User: The target is an inhibitor I9 domain-containing protein from Aspergillus, possibly just one domain of it: MTSSVSIRFKSLEAFEKNNDAVMKIIREIGGTDKFVATKSFPPAYSHWALSQEAIDKLKALDGVVVQVSAEDDEDLPV

The starting binder is a nanobody: QVQLQESGGGLVQAGGSLRLSCKASGILVRYSLTTWYRQAPGKERELVALITNGGDPNTVDSVKGRFTISRDNVQNTVYLEMNNLKPEDTAVYYCNANDMRTLYSYWGQGTQVTVSS

Structure prediction before any mutation:
Amino acid sequence: MTSSVSIRFKSLEAFEKNNDAVMKIIREIGGTDKFVATKSFPPAYSHWALSQEAIDKLKALDGVVVQVSAEDDEDLPV
Amino acid sequence: QVQLQESGGGLVQAGGSLRLSCKASGILVRYSLTTWYRQAPGKERELVALITNGGDPNTVDSVKGRFTISRDNVQNTVYLEMNNLKPEDTAVYYCNANDMRTLYSYWGQGTQVTVSS
């Protein structure tokens, strides 16, 4: 299962310390074909099909924020 | 094999200018997020400027208006133009490239910039 996500850094310091780890996690687990940098400073990244394993590893990095797109708006089981 | 080679450092008087170059081989700067960092003796490495693979430049506030990052895709080189240099700009300057197609990261060996008062 994969999710569309936005990955951003809380500060320039977080980018300096963690960007290499972000790249490594995406390269090794998330796949590179759907990874896009934005114009923001520090850069933010988008990935439309990131696995939960990759999301969990990214969230463990200090100062890295992963925002997952809303789940399906379908009704959940009653 | 991938190499990043910085050049253009040296000794300069305060108020002077230098242009640093980061020449890449084995990757293309047109597909890379390229970042200039600097490290002064006894200090942590800090980000100075970056240019995205889309060509969007940014600099940190402390050098805004004095430093400009740019890219030449034909020469496969990223530049850091440094104007109105100050003694606090004294550091080893490093380029870092993240190839946005493969997400591998590469570092140069650094070039020394020394600004005398």
């Amino acid at each position: 299962m994969t999710s569309s996500v936005s990955i951003r850094f809380k500060s320039l310091e977080a980018f300096e310390k963690n960007n290499d780890a972000v790249m490594k996690i995406i390269r090794e687990i998330g796949g590179t074909d759907k990874f896009v940098a934005t114009k923001s400073f520090p850069p933010a990244y988008s990935h439309w099909a990131l696995s939960q394993e990759a999301i969990d590893k990214l969230k463990a990095l200090d100062g890295v924020v992963v925002q997952v797109s809303a789940e399906d708006d379908e009704d959940l089981p009653v | 094999q991938v190499q990043l080679q910085e050049s253009g450092g040296g000794l300069v008087q305060a108020g002077g200018s230098l242009r640093l170059s980061c020449k890449a081989s084995g990757i293309l700067v047109r597909y890379s997020l390229t970042t200039w960092y600097r490290q002064a003796p006894g200090k942590e490495r800090e980000l100075v400027a970056l240019i995205t693979n889309g060509g969007d430049p940014n600099t940190v506030d402390s050098v805004k208006g004095r430093f400009t990052i740019s890219r030449d895709n034909v020469q496969n080189t990223v530049y850091l133009e440094m104007n109105n240099l100050k003694p606090e700009d004294t550091a080893v300057y490093y380029c870092n490239a993240n190839d946005m197609r493969t997400l591998y990261s590469y570092w140069g060996q650094g070039t020394q910039v020394t600004v005398s008062s």

Where do they meet?

Reply: On the target, the site combines a helical face (F15, E16, D20, M23, I26, R27) with strands and loops (T32, F35, A37, K39, F41, P43, Y45). The nanobody's CDR2 and nearby framework cover the region around target F15 and F41, while CDR3 lies over target M23. Numbering is sequential along each chain, with no antibody scheme. Every structure and binding effect here comes from a model, and nothing is measured.

User: What does L50→I/Y104→L do to the nanobody?

Reply: This variant is predicted to bind worse than the start, which remains the running best. In CDR2, I50 meets target F15, F41 and P43 just as leucine does, and in CDR3, L104 still lies against target R27. With the partners unchanged, the contacts don't explain the drop.

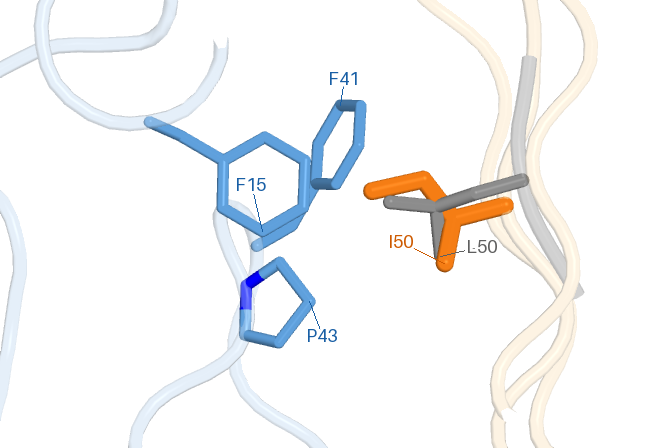
L50→I beside target F15, F41 and P43, with the old side chain gray, the new one orange and target residues blue. Only one of the repeated predictions is pictured each time, with dashes for its possible hydrogen bonds; some don't hold up in repeat predictions, and the text doesn't count them.

User: And S105→L in CDR3?

Reply: The mutation is predicted to be damaging. Serine hydrogen-bonds to target D20, whereas leucine only rests against D20 and M23, and binder M100 loses its own contact with M23. The aspartate probably prefers a polar partner.

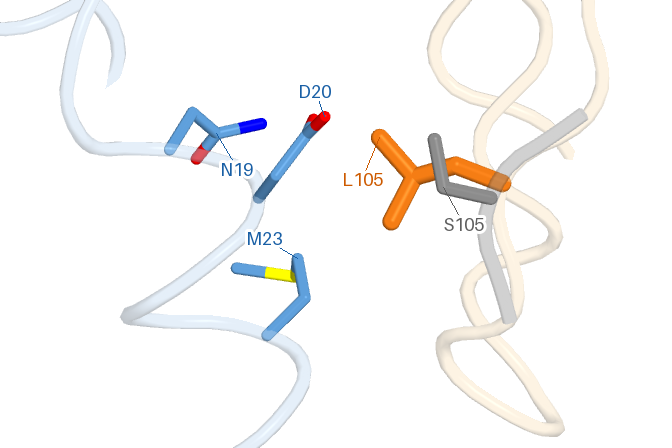
S105→L with target N19, D20 and M23.

User: What about L33→W in CDR1?

Reply: It is predicted to bind worse. Tryptophan keeps target P43 and adds A37, while binder L47 and V60 reach target L12. However, binder L50 loses target F41 and P43, and binder M100 loses target Y45. The bulky ring may displace its neighbours.

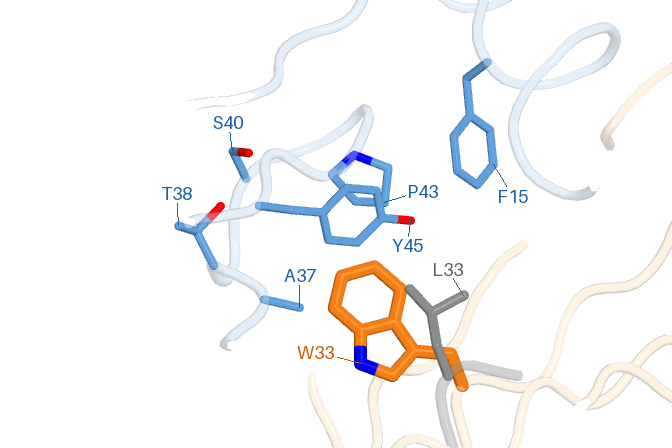
L33→W among target F15, A37, P43 and Y45.

User: How does N58→R/R101→N fare?

Reply: The pair is predicted to be severely damaging. In the running best, binder N58 touches target F41 and binder R101 forms a backbone hydrogen bond with target T32. The variant cannot be placed reliably on the target, so there are no new contacts to interpret.

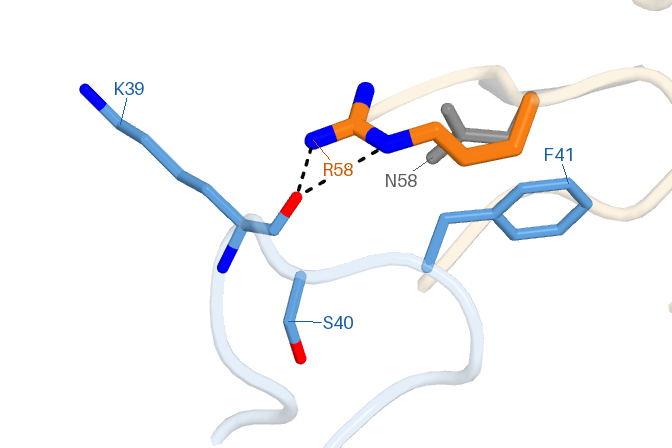
N58→R near target K39, S40 and F41.

User: What happens with T52→F/M100→L?

Reply: This variant is predicted to bind better and becomes the running best. In CDR2, threonine only grazes target T38, but phenylalanine spreads over A37, T38 and P43. In CDR3, position 100 trades target M23, F35 and Y45 for A37. Binder L33 gains target F15, and binder D56 loses target K39. The ring plausibly fills unused space, though the two mutations share the credit.

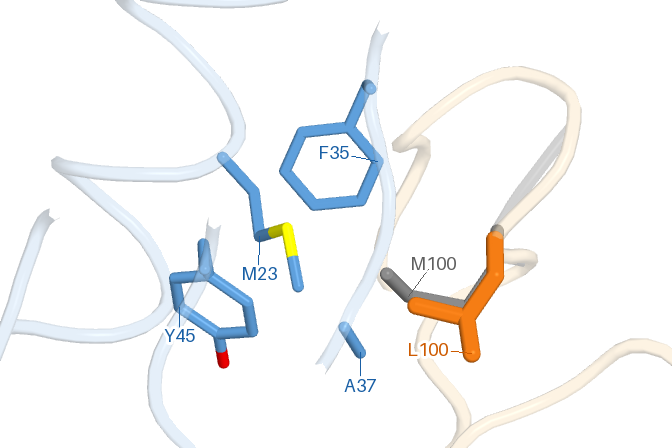
M100→L with target M23, F35, A37 and Y45.

User: On that background, what does L50→M/Y104→N do?

Reply: It is predicted to bind worse. Methionine keeps target F15, F41 and P43, but asparagine hardly reaches target R27. Binder L33 loses target F15 and P43, although binder D56 gains a salt bridge with target K39. The lost packing may outweigh that bridge.

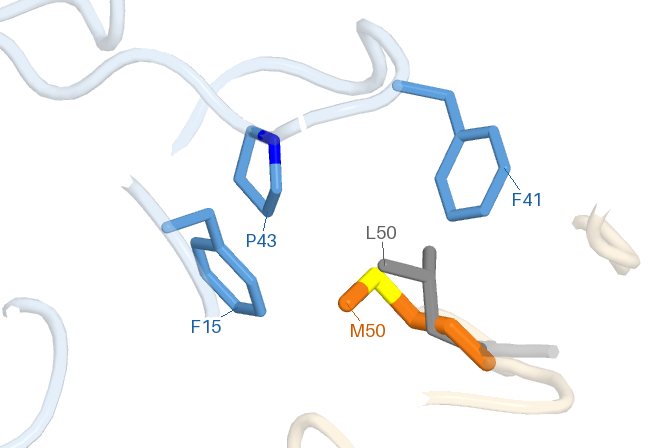
L50→M against target F15, F41 and P43.

User: And G55→D in CDR2?

Reply: The mutation is predicted to be tolerated, with binding about unchanged, and is not carried forward. Glycine just brushes target K39, and aspartate finds no lasting partner. Binder D56 regains K39, while binder L33 loses target F15 and binder F52 loses target A37, changes that may roughly cancel.

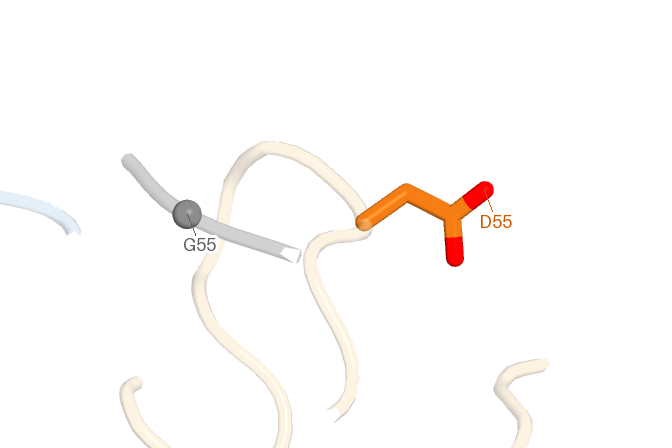
G55→D with the old binder laid onto the new pose and no target residue close enough to draw.

User: What about N58→E?

Reply: This one is predicted to be advantageous, giving a new running best. Glutamate lies against target F41 as asparagine does, and nearby binder D56 now forms a salt bridge with target K39. Binder L33 and L50 lose target F15, and binder F52 loses target A37. The glutamate may help indirectly, by settling CDR2 so that D56 meets the lysine.

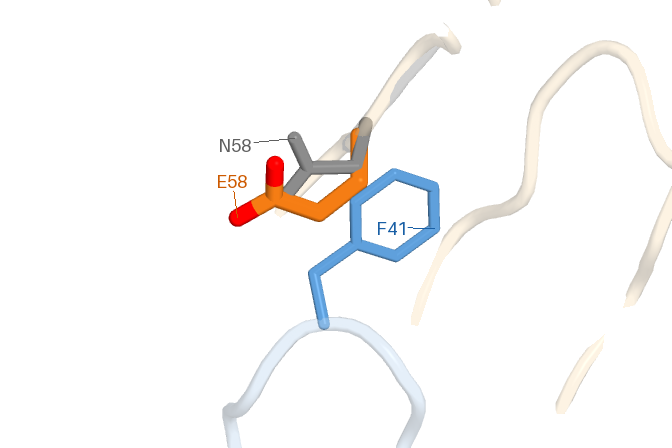
N58→E beside target F41.

User: What does L50→G do?

Reply: The variant is predicted to bind far worse. Leucine covers target F41 and P43, while glycine scarcely contacts F41. Binder L33 and T35 pick up F41, but binder F52 loses target P43 and the bridge from binder D56 to target K39 disappears. Leucine appears both to fill a hydrophobic space and to support the rest of CDR2.

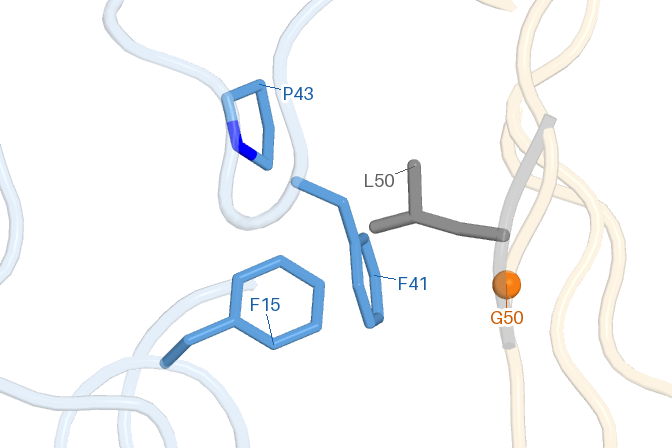
L50→G with target F15, F41 and P43.

User: And L50→F/E58→Y?

Reply: Together they are predicted to be highly damaging. F50 retains target F41 and P43, and Y58 retains F41, so the contacts offer no explanation. Crowding by two rings or loss of the negative charge could be responsible.

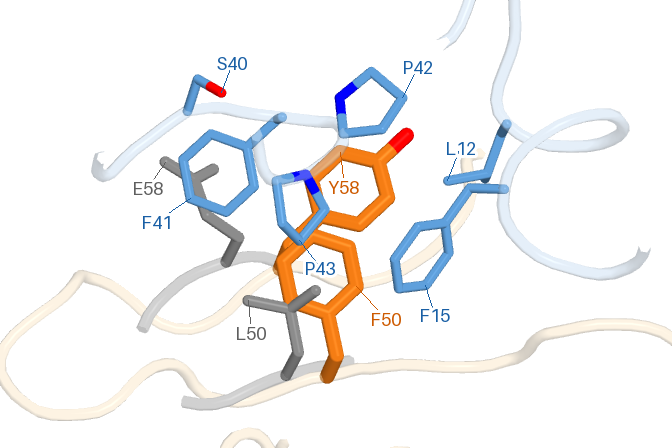
L50→F/E58→Y around target F15, F41 and P43.

User: How about E58→V/Y104→Q?

Reply: This variant is predicted to bind much worse. It replaces the glutamate on target F41 and the tyrosine on target R27, and no trustworthy binding arrangement emerges. Either mutation, or both, could be the cause.

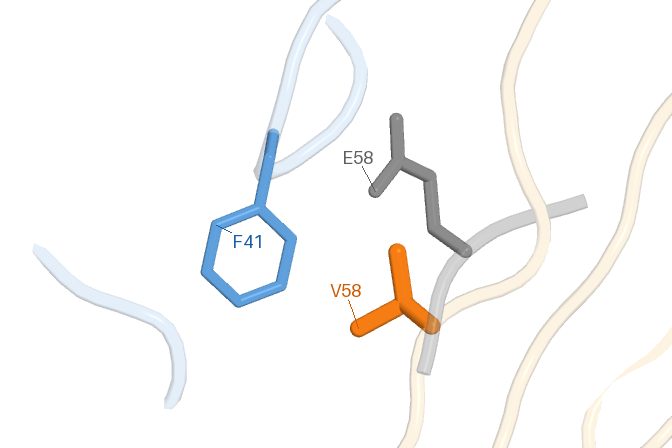
E58→V next to target F41.

User: What happens with F52→V?

Reply: On its own, it is predicted to be very damaging. In the running best, phenylalanine contacts target T38, K39 and P43, whereas valine only skims A37 and T38. Binder L33 and L50 regain target F15, but binder D56 loses its bridge to target K39 and binder V60 loses target F41. Valine, similar in size to the original threonine, seems too small for this spot.

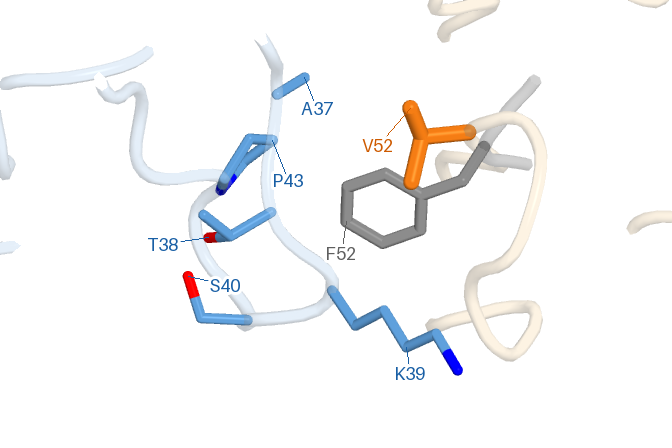
F52→V with target A37, T38, K39 and P43.

User: And L100→K/S105→T?

Reply: The pair is predicted to bind far worse. Beforehand, binder L100 touches target A37 and binder S105 hydrogen-bonds to target D20; afterwards, the binder's placement is too uncertain to read. A charge may be unwelcome on that nonpolar patch, but the lysine's effect is not isolated.

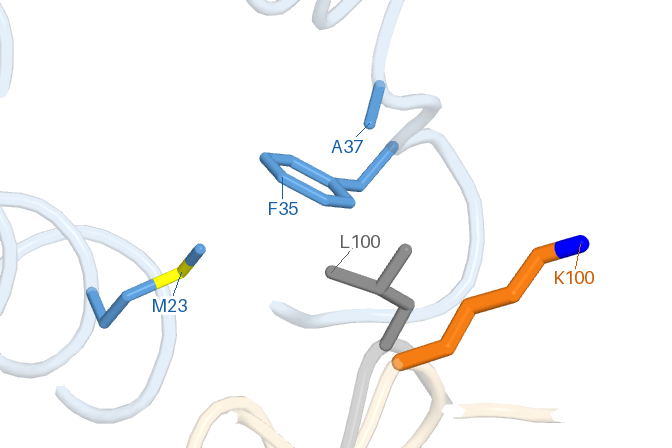
L100→K laid onto the earlier design's pose, near target M23, F35 and A37.

User: What about F52→E?

Reply: It is predicted to be severely damaging, and the modelled complex is unreliable. The ring that covers target T38, K39 and P43 gives way to a carboxylate. Although K39 is positive, this position seems to need a large hydrophobic surface more than an opposite charge.

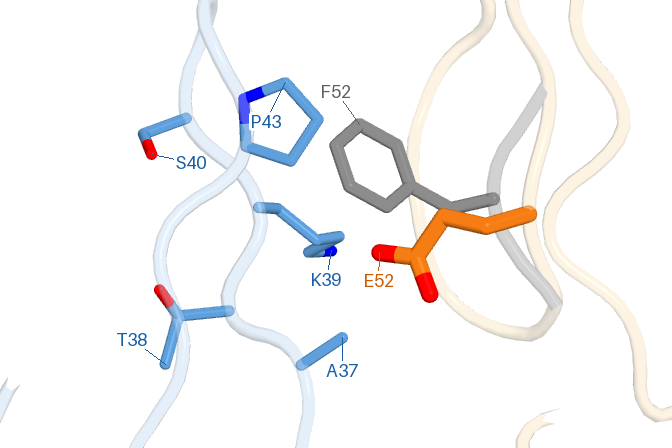
F52→E laid onto the earlier design's pose, near target T38, K39 and P43.

User: How does N96→K/N98→I in CDR3 fare?

Reply: The variant is predicted to bind better and takes over as the running best. N96 is only marginally in contact with target D20, but lysine forms a salt bridge with it. Isoleucine keeps position 98's contact with target M23, now with a nonpolar side chain. Binder S105 loses its hydrogen bond to D20, binder Y37 loses target E16, and binder L103 loses its packing against target R27. Both new residues suit their partners chemically, so either could account for the gain.

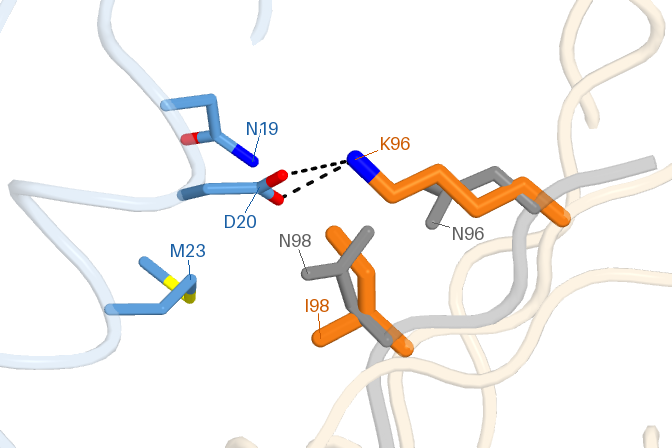
N96→K/N98→I with target N19, D20 and M23.

User: And I98→F/L100→T?

Reply: That combination is predicted to be strongly damaging and is not kept. It replaces the isoleucine on target M23 and the leucine on target A37, and the binder has no dependable placement. The ring may be too bulky or the threonine too small and polar, but the two can't be separated.

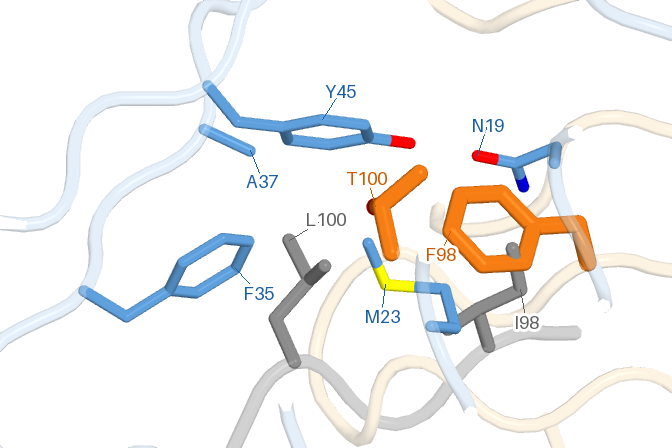
I98→F/L100→T near target M23, F35 and A37.

User: Which design is best overall?

Reply: The one carrying T52→F/N58→E/N96→K/N98→I/M100→L. It is predicted to bind far better than the start, with a confidently modelled interface.

Its sequence is: QVQLQESGGGLVQAGGSLRLSCKASGILVRYSLTTWYRQAPGKERELVALIFNGGDPETVDSVKGRFTISRDNVQNTVYLEMNNLKPEDTAVYYCKAIDLRTLYSYWGQGTQVTVSS

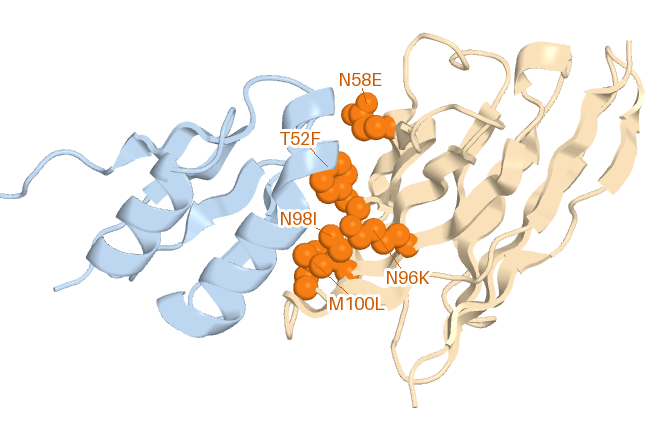
The final complex, with the target pale blue, the binder pale orange and the side chains that differ from the start as orange spheres.

User: So what does this target want from a binder?

Reply: The predictions favor two hydrophobic patches, each with a salt bridge alongside. Around target F41 and P43, they favor binder L33, L50 and a large aromatic at 52, with glutamate at 58 and D56 pairing with target K39. Framework L47 and V60 complete this patch, and L47 also hydrogen-bonds through the backbone to target E16, though neither position is varied here.

Around target M23, they favor aliphatic side chains: binder I98 on M23, L100 on target A37, and the unvaried L103 across target M23, I26, T32 and F35. Binder K96 supplies a positive partner for target D20, and binder Y104 lies against target R27. The support for positions 96, 98, 100 and 104 comes only from paired mutations.

The predictions argue against a small or acidic residue at 52, glycine at 50, tryptophan at 33, and leucine in place of the serine at 105. Every variant that replaces L50 or Y104 is predicted to bind worse, even when its contacts look the same, so keeping both is the safer choice.